The target is an STK_08120 family protein from Nostoc.

Target sequence: MDFRNFYIPTVMAGVAILTSTNQALAIGIGQYSGYQNNIQGTVYYGTLNIQNTYNCSEGTCFKGTITFPSAGFSDLVVGYLSGNKFTMRRYVGNGVNYVQTFNGLTTATSVNGSWFTDSEPNNKGSFSLQQ

Starting minibinder sequence: MKKYYLKAEFNYPPTDDDDDDDIVVAATLYDEDGNVVGQKKGFKGDPVELPPGYTVDLSEVEDGDIIEVEID

Computed backbone of the complex, before any changes:
Amino acid sequence: MDFRNFYIPTVMAGVAILTSTNQALAIGIGQYSGYQNNIQGTVYYGTLNIQNTYNCSEGTCFKGTITFPSAGFSDLVVGYLSGNKFTMRRYVGNGVNYVQTFNGLTTATSVNGSWFTDSEPNNKGSFSLQQ
Amino acid sequence: MKKYYLKAEFNYPPTDDDDDDDIVVAATLYDEDGNVVGQKKGFKGDPVELPPGYTVDLSEVEDGDIIEVEID
């Protein structure tokens, strides 16, 4: 992948350099709609609800829920945004120690990336969330 | 009124900061015979409802704590 392509959204936001170093930041209290799929092609549509944010050493930390209507569940999530890098843990179901880790990149309105199950790394896929 | 035991187990956030509000507590409810009769997750700073109609305050628990609860 060309590093220039990686930075093009950031450079396109460079006209607003004087406004914010977090021009790709779209994470705040509110709802983000999107999907999570697996490598077998199954797609789960859902909504991320950010309930609280605070400043942390990584940048902006958040907590909330992610809900998948097809499963009828809301799972707790915790994560952070560091520049345009998005990291989130989804604590799946009611049992202990079943966690999915999400890593992605933000644009002004979206997050796109990959996820994997911490205890089962071959259980993985991609995700997308939009404001 | 029946006696139950609630075990608290912590799942830590991905951040290096030690902010207790982002710790996810997995709460497992046991009856007197040691059978699991309920499970729920919640943020440490929030109350958790387990079983339905009973609210447990998890703000002062430590990882691995077992607390005795009495439920109607």
């Amino acid at each position: 992948m060309d590093f220039r392509n990686f930075y093009i959204p950031t450079v396109m936001a460079g006209v607003a350099i004087l406004t914010s170093t977090n021009q790709a930041l779209a994470i705040g209290i509110g709802q983000y709609s999107g999907y999570q799929n697996n490598i077998q092609g199954t797609v789960y549509y859902g909504t991320l609800n950010i309930q609280n944010t605070y400043n942390c050493s990584e940048g902006t930390c958040f907590k909330g829920t992610i809900t998948f209507p097809s499963a009828g569940f809301s799972d707790l999530v915790v994560g952070y945004l560091s520049g345009n890098k998005f990291t989130m843990r989804r604590y799946v179901g009611n049992g202990v120690n079943y966690v999915q880790t999400f890593n992605g990149l933000t644009t002004a309105t979206s997050v796109n990336g990959s996820w994997f199950t911490d205890s089962e790394p071959n259980n993985k896929g991609s995700f997308s969330l939009q404001q | 009124m029946k006696k139950y035991y609630l075990k608290a187990e912590f799942n830590y956030p991905p951040t290096d900061d030690d902010d207790d509000d982002d710790i996810v507590v997995a709460a497992t409810l046991y009856d007197e015979d040691g059978n699991v009769v309920g499970q729920k997750k919640g943020f440490k700073g929030d109350p958790v409802e387990l079983p339905p109609g009973y609210t447990v305050d998890l703000s002062e628990v430590e990882d691995g704590d077992i607390i005795e609860v009495e439920i109607d």

Each effect reported here is computed from a predicted structure of the complex; neither structures nor effects are measured.

The first mutant combines binder changes E9D and P14A and ranks worse than the starting design, which remains the current lead. E9, on the first strand, lies against target V96, while loop residue P14 rests on target V78, Y80, T87 and R89. Both replacements are smaller and may cover these surfaces less well, but the mutant cannot be placed reliably on the target, and neither change can be singled out.

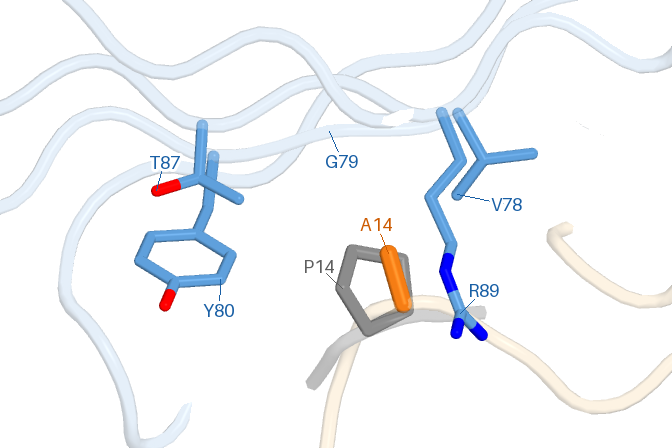
P14A is shown with the old side chain gray, the new one orange, and target V78, Y80, T87 and R89 blue. In every panel, a dashed line is a polar contact in that particular model; the discussion ignores those that don't recur across predictions.

Y12E ranks better and becomes the current lead. With either side chain, this loop position hydrogen-bonds through its backbone to target R89 and Y91. Packing shifts elsewhere: binder T15 moves from target C61 to Y80, binder K41 and F43 gain target G93 and G64 respectively, and binder P13 and D17 lose target V78 and C56. Glutamate may suit the positive charge of target R89, although no salt bridge appears.

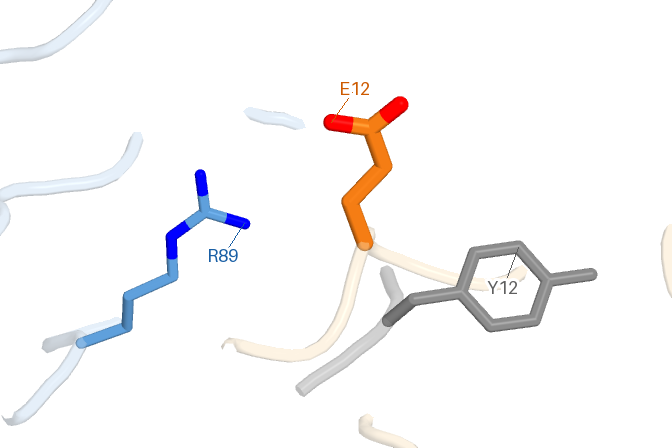
Y12E is shown beside target R89.

K40R, on the third strand, is expected to give a weaker binder than the current lead. Lysine and arginine carry the same charge and both only graze target N94, so the contacts do not explain the decline.

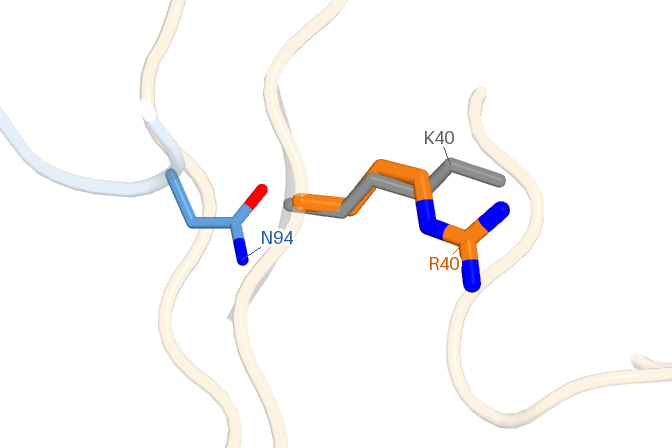
K40R is shown near target N94.

Together, D22P and F43Y rank far worse. In the lead, loop residue D22 hydrogen-bonds to target Y54 and forms a salt bridge with K63, while F43, on the third strand, sits against target K63, G64, L76 and V78. Proline cannot supply the aspartate's charge, and a tyrosine hydroxyl may fit poorly on that largely nonpolar patch. Either could matter, as the mutant has no dependable predicted arrangement.

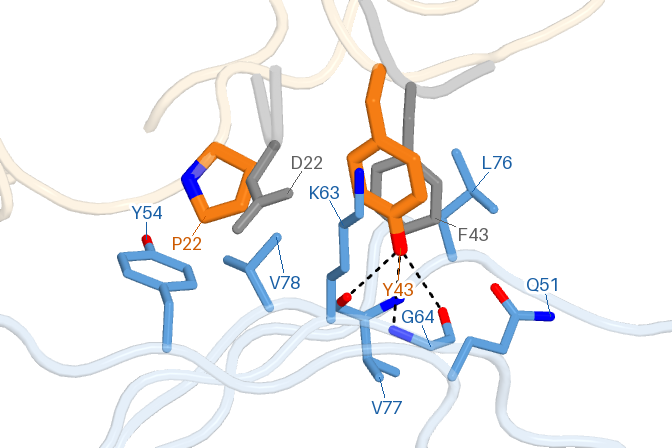
D22P and F43Y are shown with target Y54, K63, G64, L76 and V78.

The G42L mutant is expected to be a much weaker binder. G42, on the third strand, makes only glancing contact with target L76, and the mutant's placement is uncertain. A leucine here may crowd the interface or disturb the strand that presents binder K41 and F43.

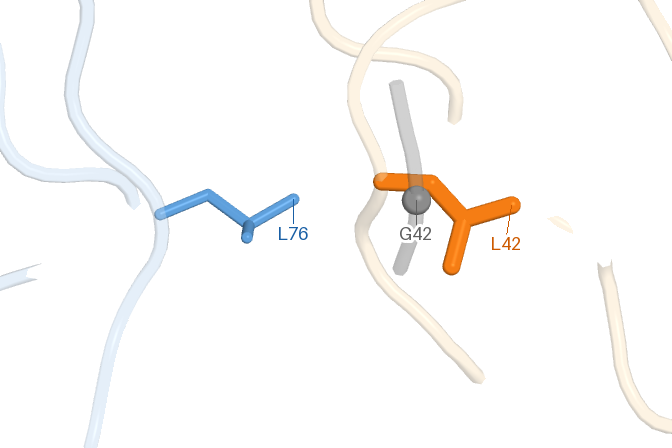
G42L is overlaid on the lead's pose, next to target L76.

With D19K, the design ranks worse. Both side chains at this loop position lie against target Y54, but binder N11 loses contact with target V96, and binder F43 with target G64. The cost may lie in these shifts elsewhere, since the local contact survives the charge reversal.

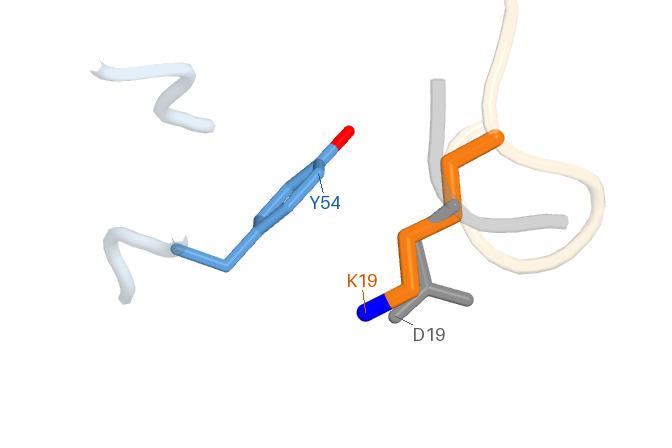
D19K is shown alongside target Y54.

Pairing N11I with K40R gives a mutant that ranks far worse. In the lead, loop residue N11 touches target Y91 and V96 and hydrogen-bonds to the backbone of target N97, whereas K40 hardly reaches target N94. The mutant yields no trustworthy pose. Because K40R alone costs less, N11I probably adds to the damage, perhaps because an isoleucine side chain cannot form that hydrogen bond.

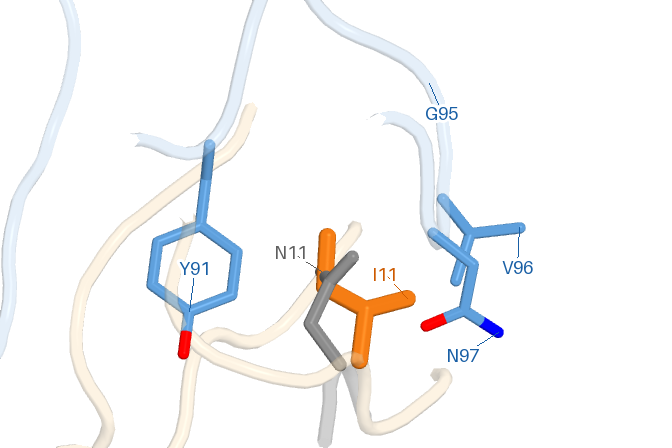
N11I is superimposed on the lead's pose among target Y91, G95, V96 and N97.

A much weaker binder is expected from D21S plus F43H. Loop residue D21 only brushes target K63, while F43 covers the patch around target L76 and V78. The smaller, more polar histidine may match those aliphatic side chains poorly. However, the mutant's contacts cannot be assigned with confidence, and a contribution from D21S remains possible.

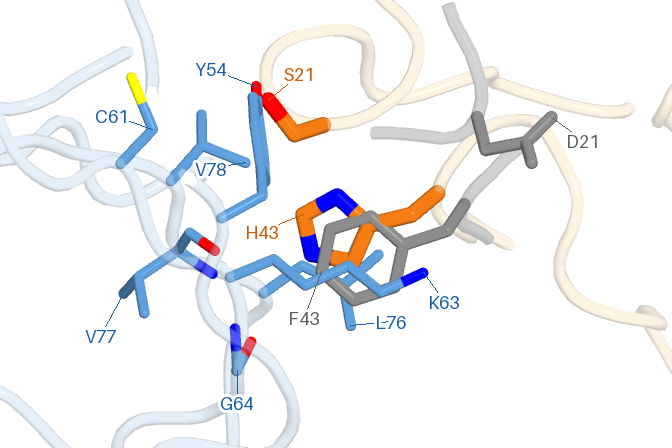
D21S and F43H are laid onto the lead's pose with target K63, G64, L76 and V78.

P14W ranks worse than the current lead. Proline contacts target V78 and R89, and tryptophan extends this footprint to target G79, Y80, T87 and M88. Meanwhile, binder E12 loses its backbone hydrogen bond to target Y91, and binder T15 and D19 come away from target Y80 and Y54 respectively. The bulky ring seems to gain its contacts at the expense of the surrounding loop.

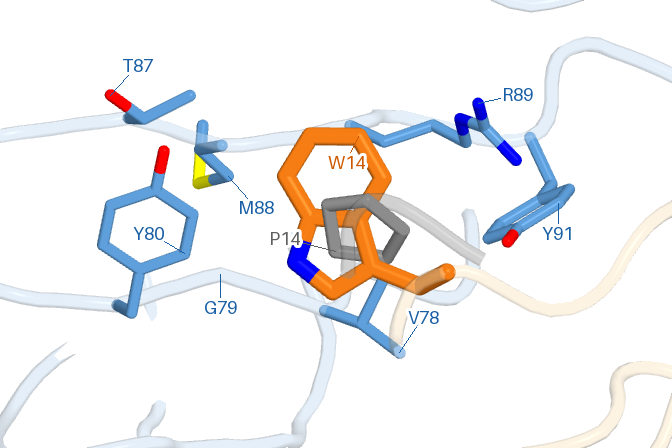
P14W is shown with target V78, G79, Y80, T87, M88 and R89.

The K41Y mutant ranks far worse. From the third strand, K41 hydrogen-bonds to the backbone of target V92, G93 and G95 and lies along the G93–G95 loop, where exposed carbonyls are natural partners for an ammonium group. Tyrosine instead contacts target Y91, V92 and N97 without those bonds. Hydrogen bonds from binder N11 to target N97 and from binder P13 to target R89 also disappear, suggesting that the ring unsettles the wider interface.

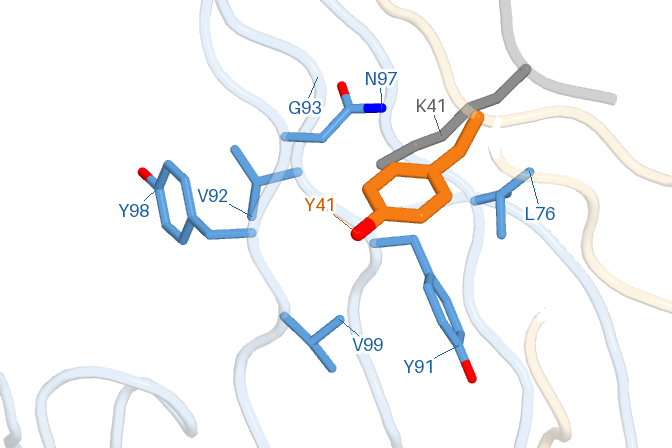
K41Y is shown among target Y91, V92, G93 and N97.

K41V is expected to make a much weaker binder. No reliable bound arrangement emerges, but the short, β-branched valine cannot reproduce the lysine's hydrogen bonds and may not reach far enough to pack against the target loop instead.

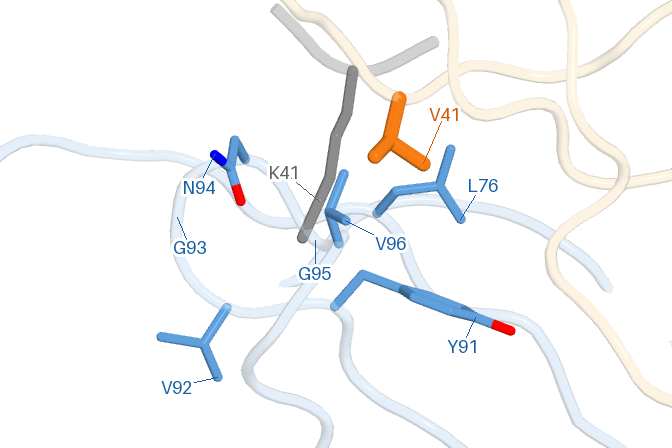
K41V is shown with target L76 and the stretch from Y91 to V96.

At the same position, K41M ranks far worse. Methionine touches target Y91 and N94 but makes none of the lysine's hydrogen bonds, and binder N11 and F43 lose target V96 and G64 respectively. In this lead, its packing apparently does not make up for those losses.

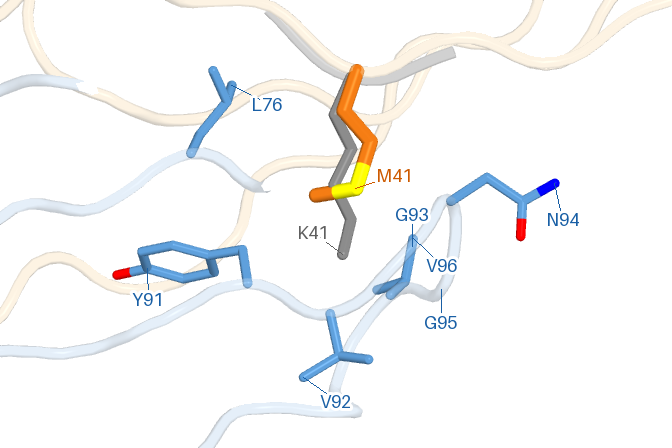
K41M is shown near target Y91, G93, N94 and G95.

For P14N, the expectation is a much weaker binder. The lead's proline both restricts the loop backbone and offers a nonpolar ring to target V78 and R89. Asparagine is more flexible and polar, so it may serve neither role, though the mutant's pose is too uncertain to tell.

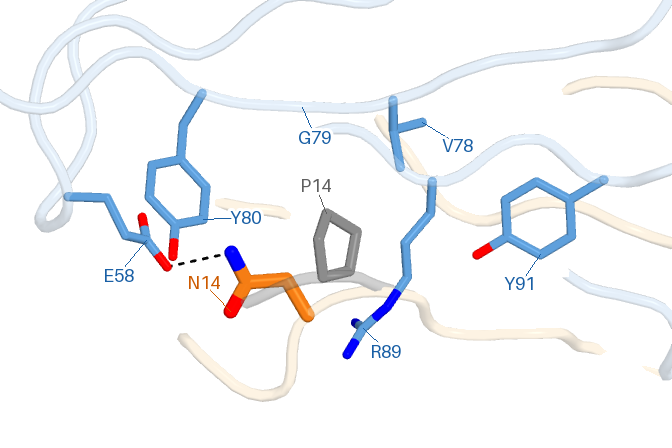
P14N is shown with target V78, Y80, R89 and Y91.

N11F combined with the reversion E12Y ranks far worse. F11 keeps contact with target Y91 and V96 and adds V99, but lacks the hydrogen bond to target N97. Y12 retains its backbone bond to target R89 but not to Y91, and binder K41 loses packing against target G93 and N94. The earlier Y12E result suggests that the reversion accounts for part of the decline, and the loss of the N11 amide may add to it.

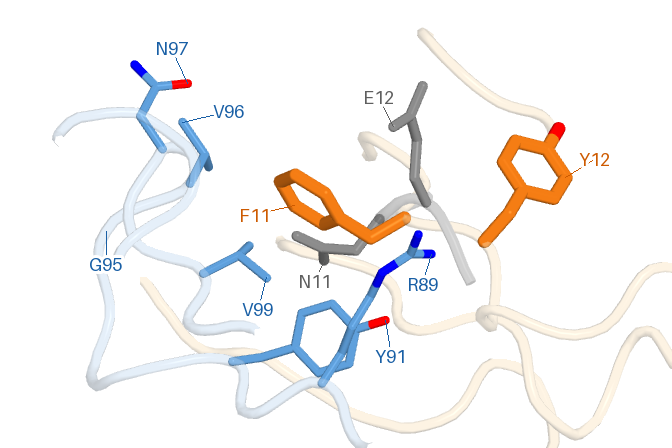
N11F and E12Y are shown with target R89, Y91, V96, N97 and V99.

The mutant carrying D18I and D19K ranks better, and both changes enter the current lead. Loop residue D18 has no consistent partner, whereas I18 settles against target C61 and V78, nonpolar residues that suit an aliphatic side chain. K19 keeps the packing against target Y54 and adds a backbone hydrogen bond to it, while binder D22 loses its own bond to that tyrosine. Since D19K alone ranks worse, I18 probably drives the gain, either by itself or in cooperation with K19.

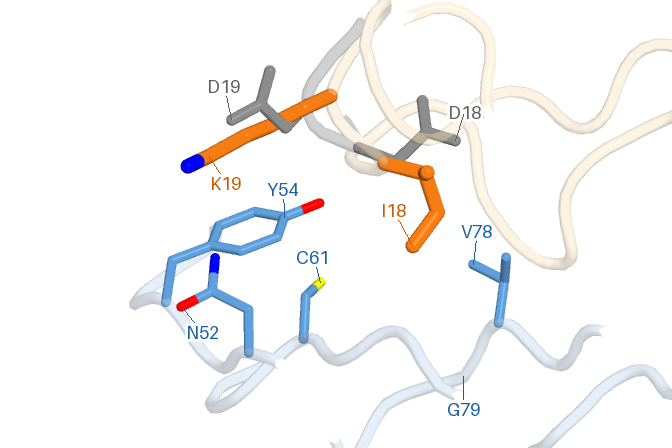
D18I and D19K are shown with target Y54, C61 and V78.

K41L is expected to give a stronger binder and is carried forward. Leucine preserves the lysine's packing against target Y91, G93 and N94 while giving up its hydrogen bonds to the target backbone. Binder F43 also loses target V78, and binder D46 loses a salt bridge to target K63, so the contacts alone do not explain the gain. Leucine may fit this site more closely than tyrosine, valine or methionine, but those mutants lack D18I and D19K, and the background could also matter.

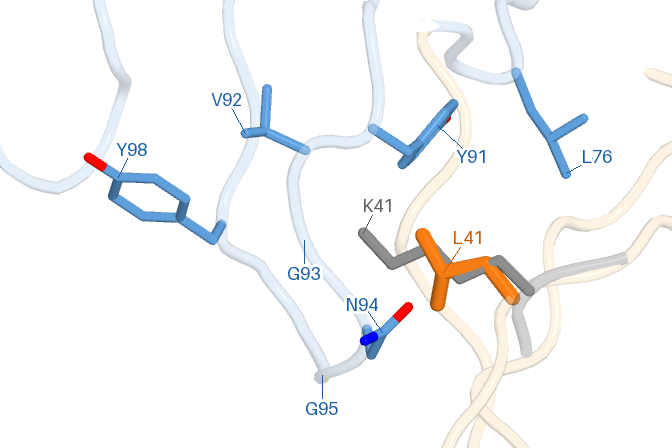
K41L is shown beside target Y91, G93, N94 and G95.

The best design overall carries Y12E, D18I, D19K and K41L. It ranks far better than the starting design, and its interface is predicted with confidence.

Final minibinder sequence: MKKYYLKAEFNEPPTDDIKDDDIVVAATLYDEDGNVVGQKLGFKGDPVELPPGYTVDLSEVEDGDIIEVEID

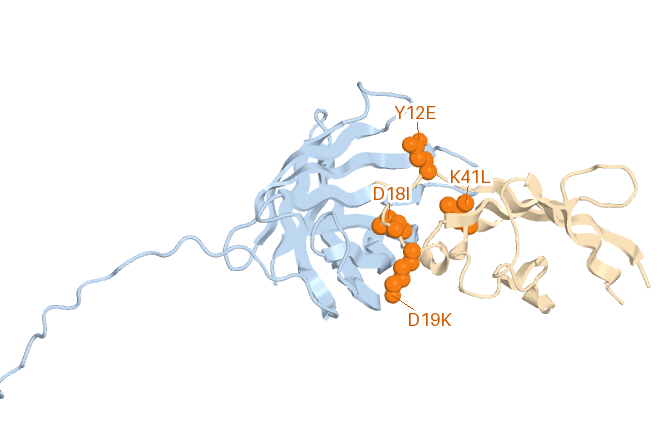
The whole final complex is shown with the target pale blue, the binder pale orange and the side chains that differ from the start as orange spheres.

Against this target, the predictions favor a binder that covers the exposed strand residues with well-fitted nonpolar side chains: P14 on target V78, Y80 and R89, I18 on target C61 and V78, V24 on target L76 and Y91, and F43 on target K63 and L76. At binder position 41, facing target Y91 and the adjoining loop, leucine is preferred with I18 and K19 present; without them, lysine outranks every replacement tried.

Polar contacts frame this packing. The favored design has asparagine at 11 bonding to the backbone of target N97, and glutamate at 12 with its backbone bonded to target R89 and Y91. Binder T15, D17, K19 and D22 pair with target E58, S57, Y54 and K63 respectively.

The predictions disfavor tryptophan or asparagine at binder position 14, arginine at 40, tyrosine, valine or methionine at 41, leucine at 42, and D19K without D18I. Nonpolar replacements for binder N11 and more polar rings at binder F43 also look unfavorable, though that evidence comes only from paired changes.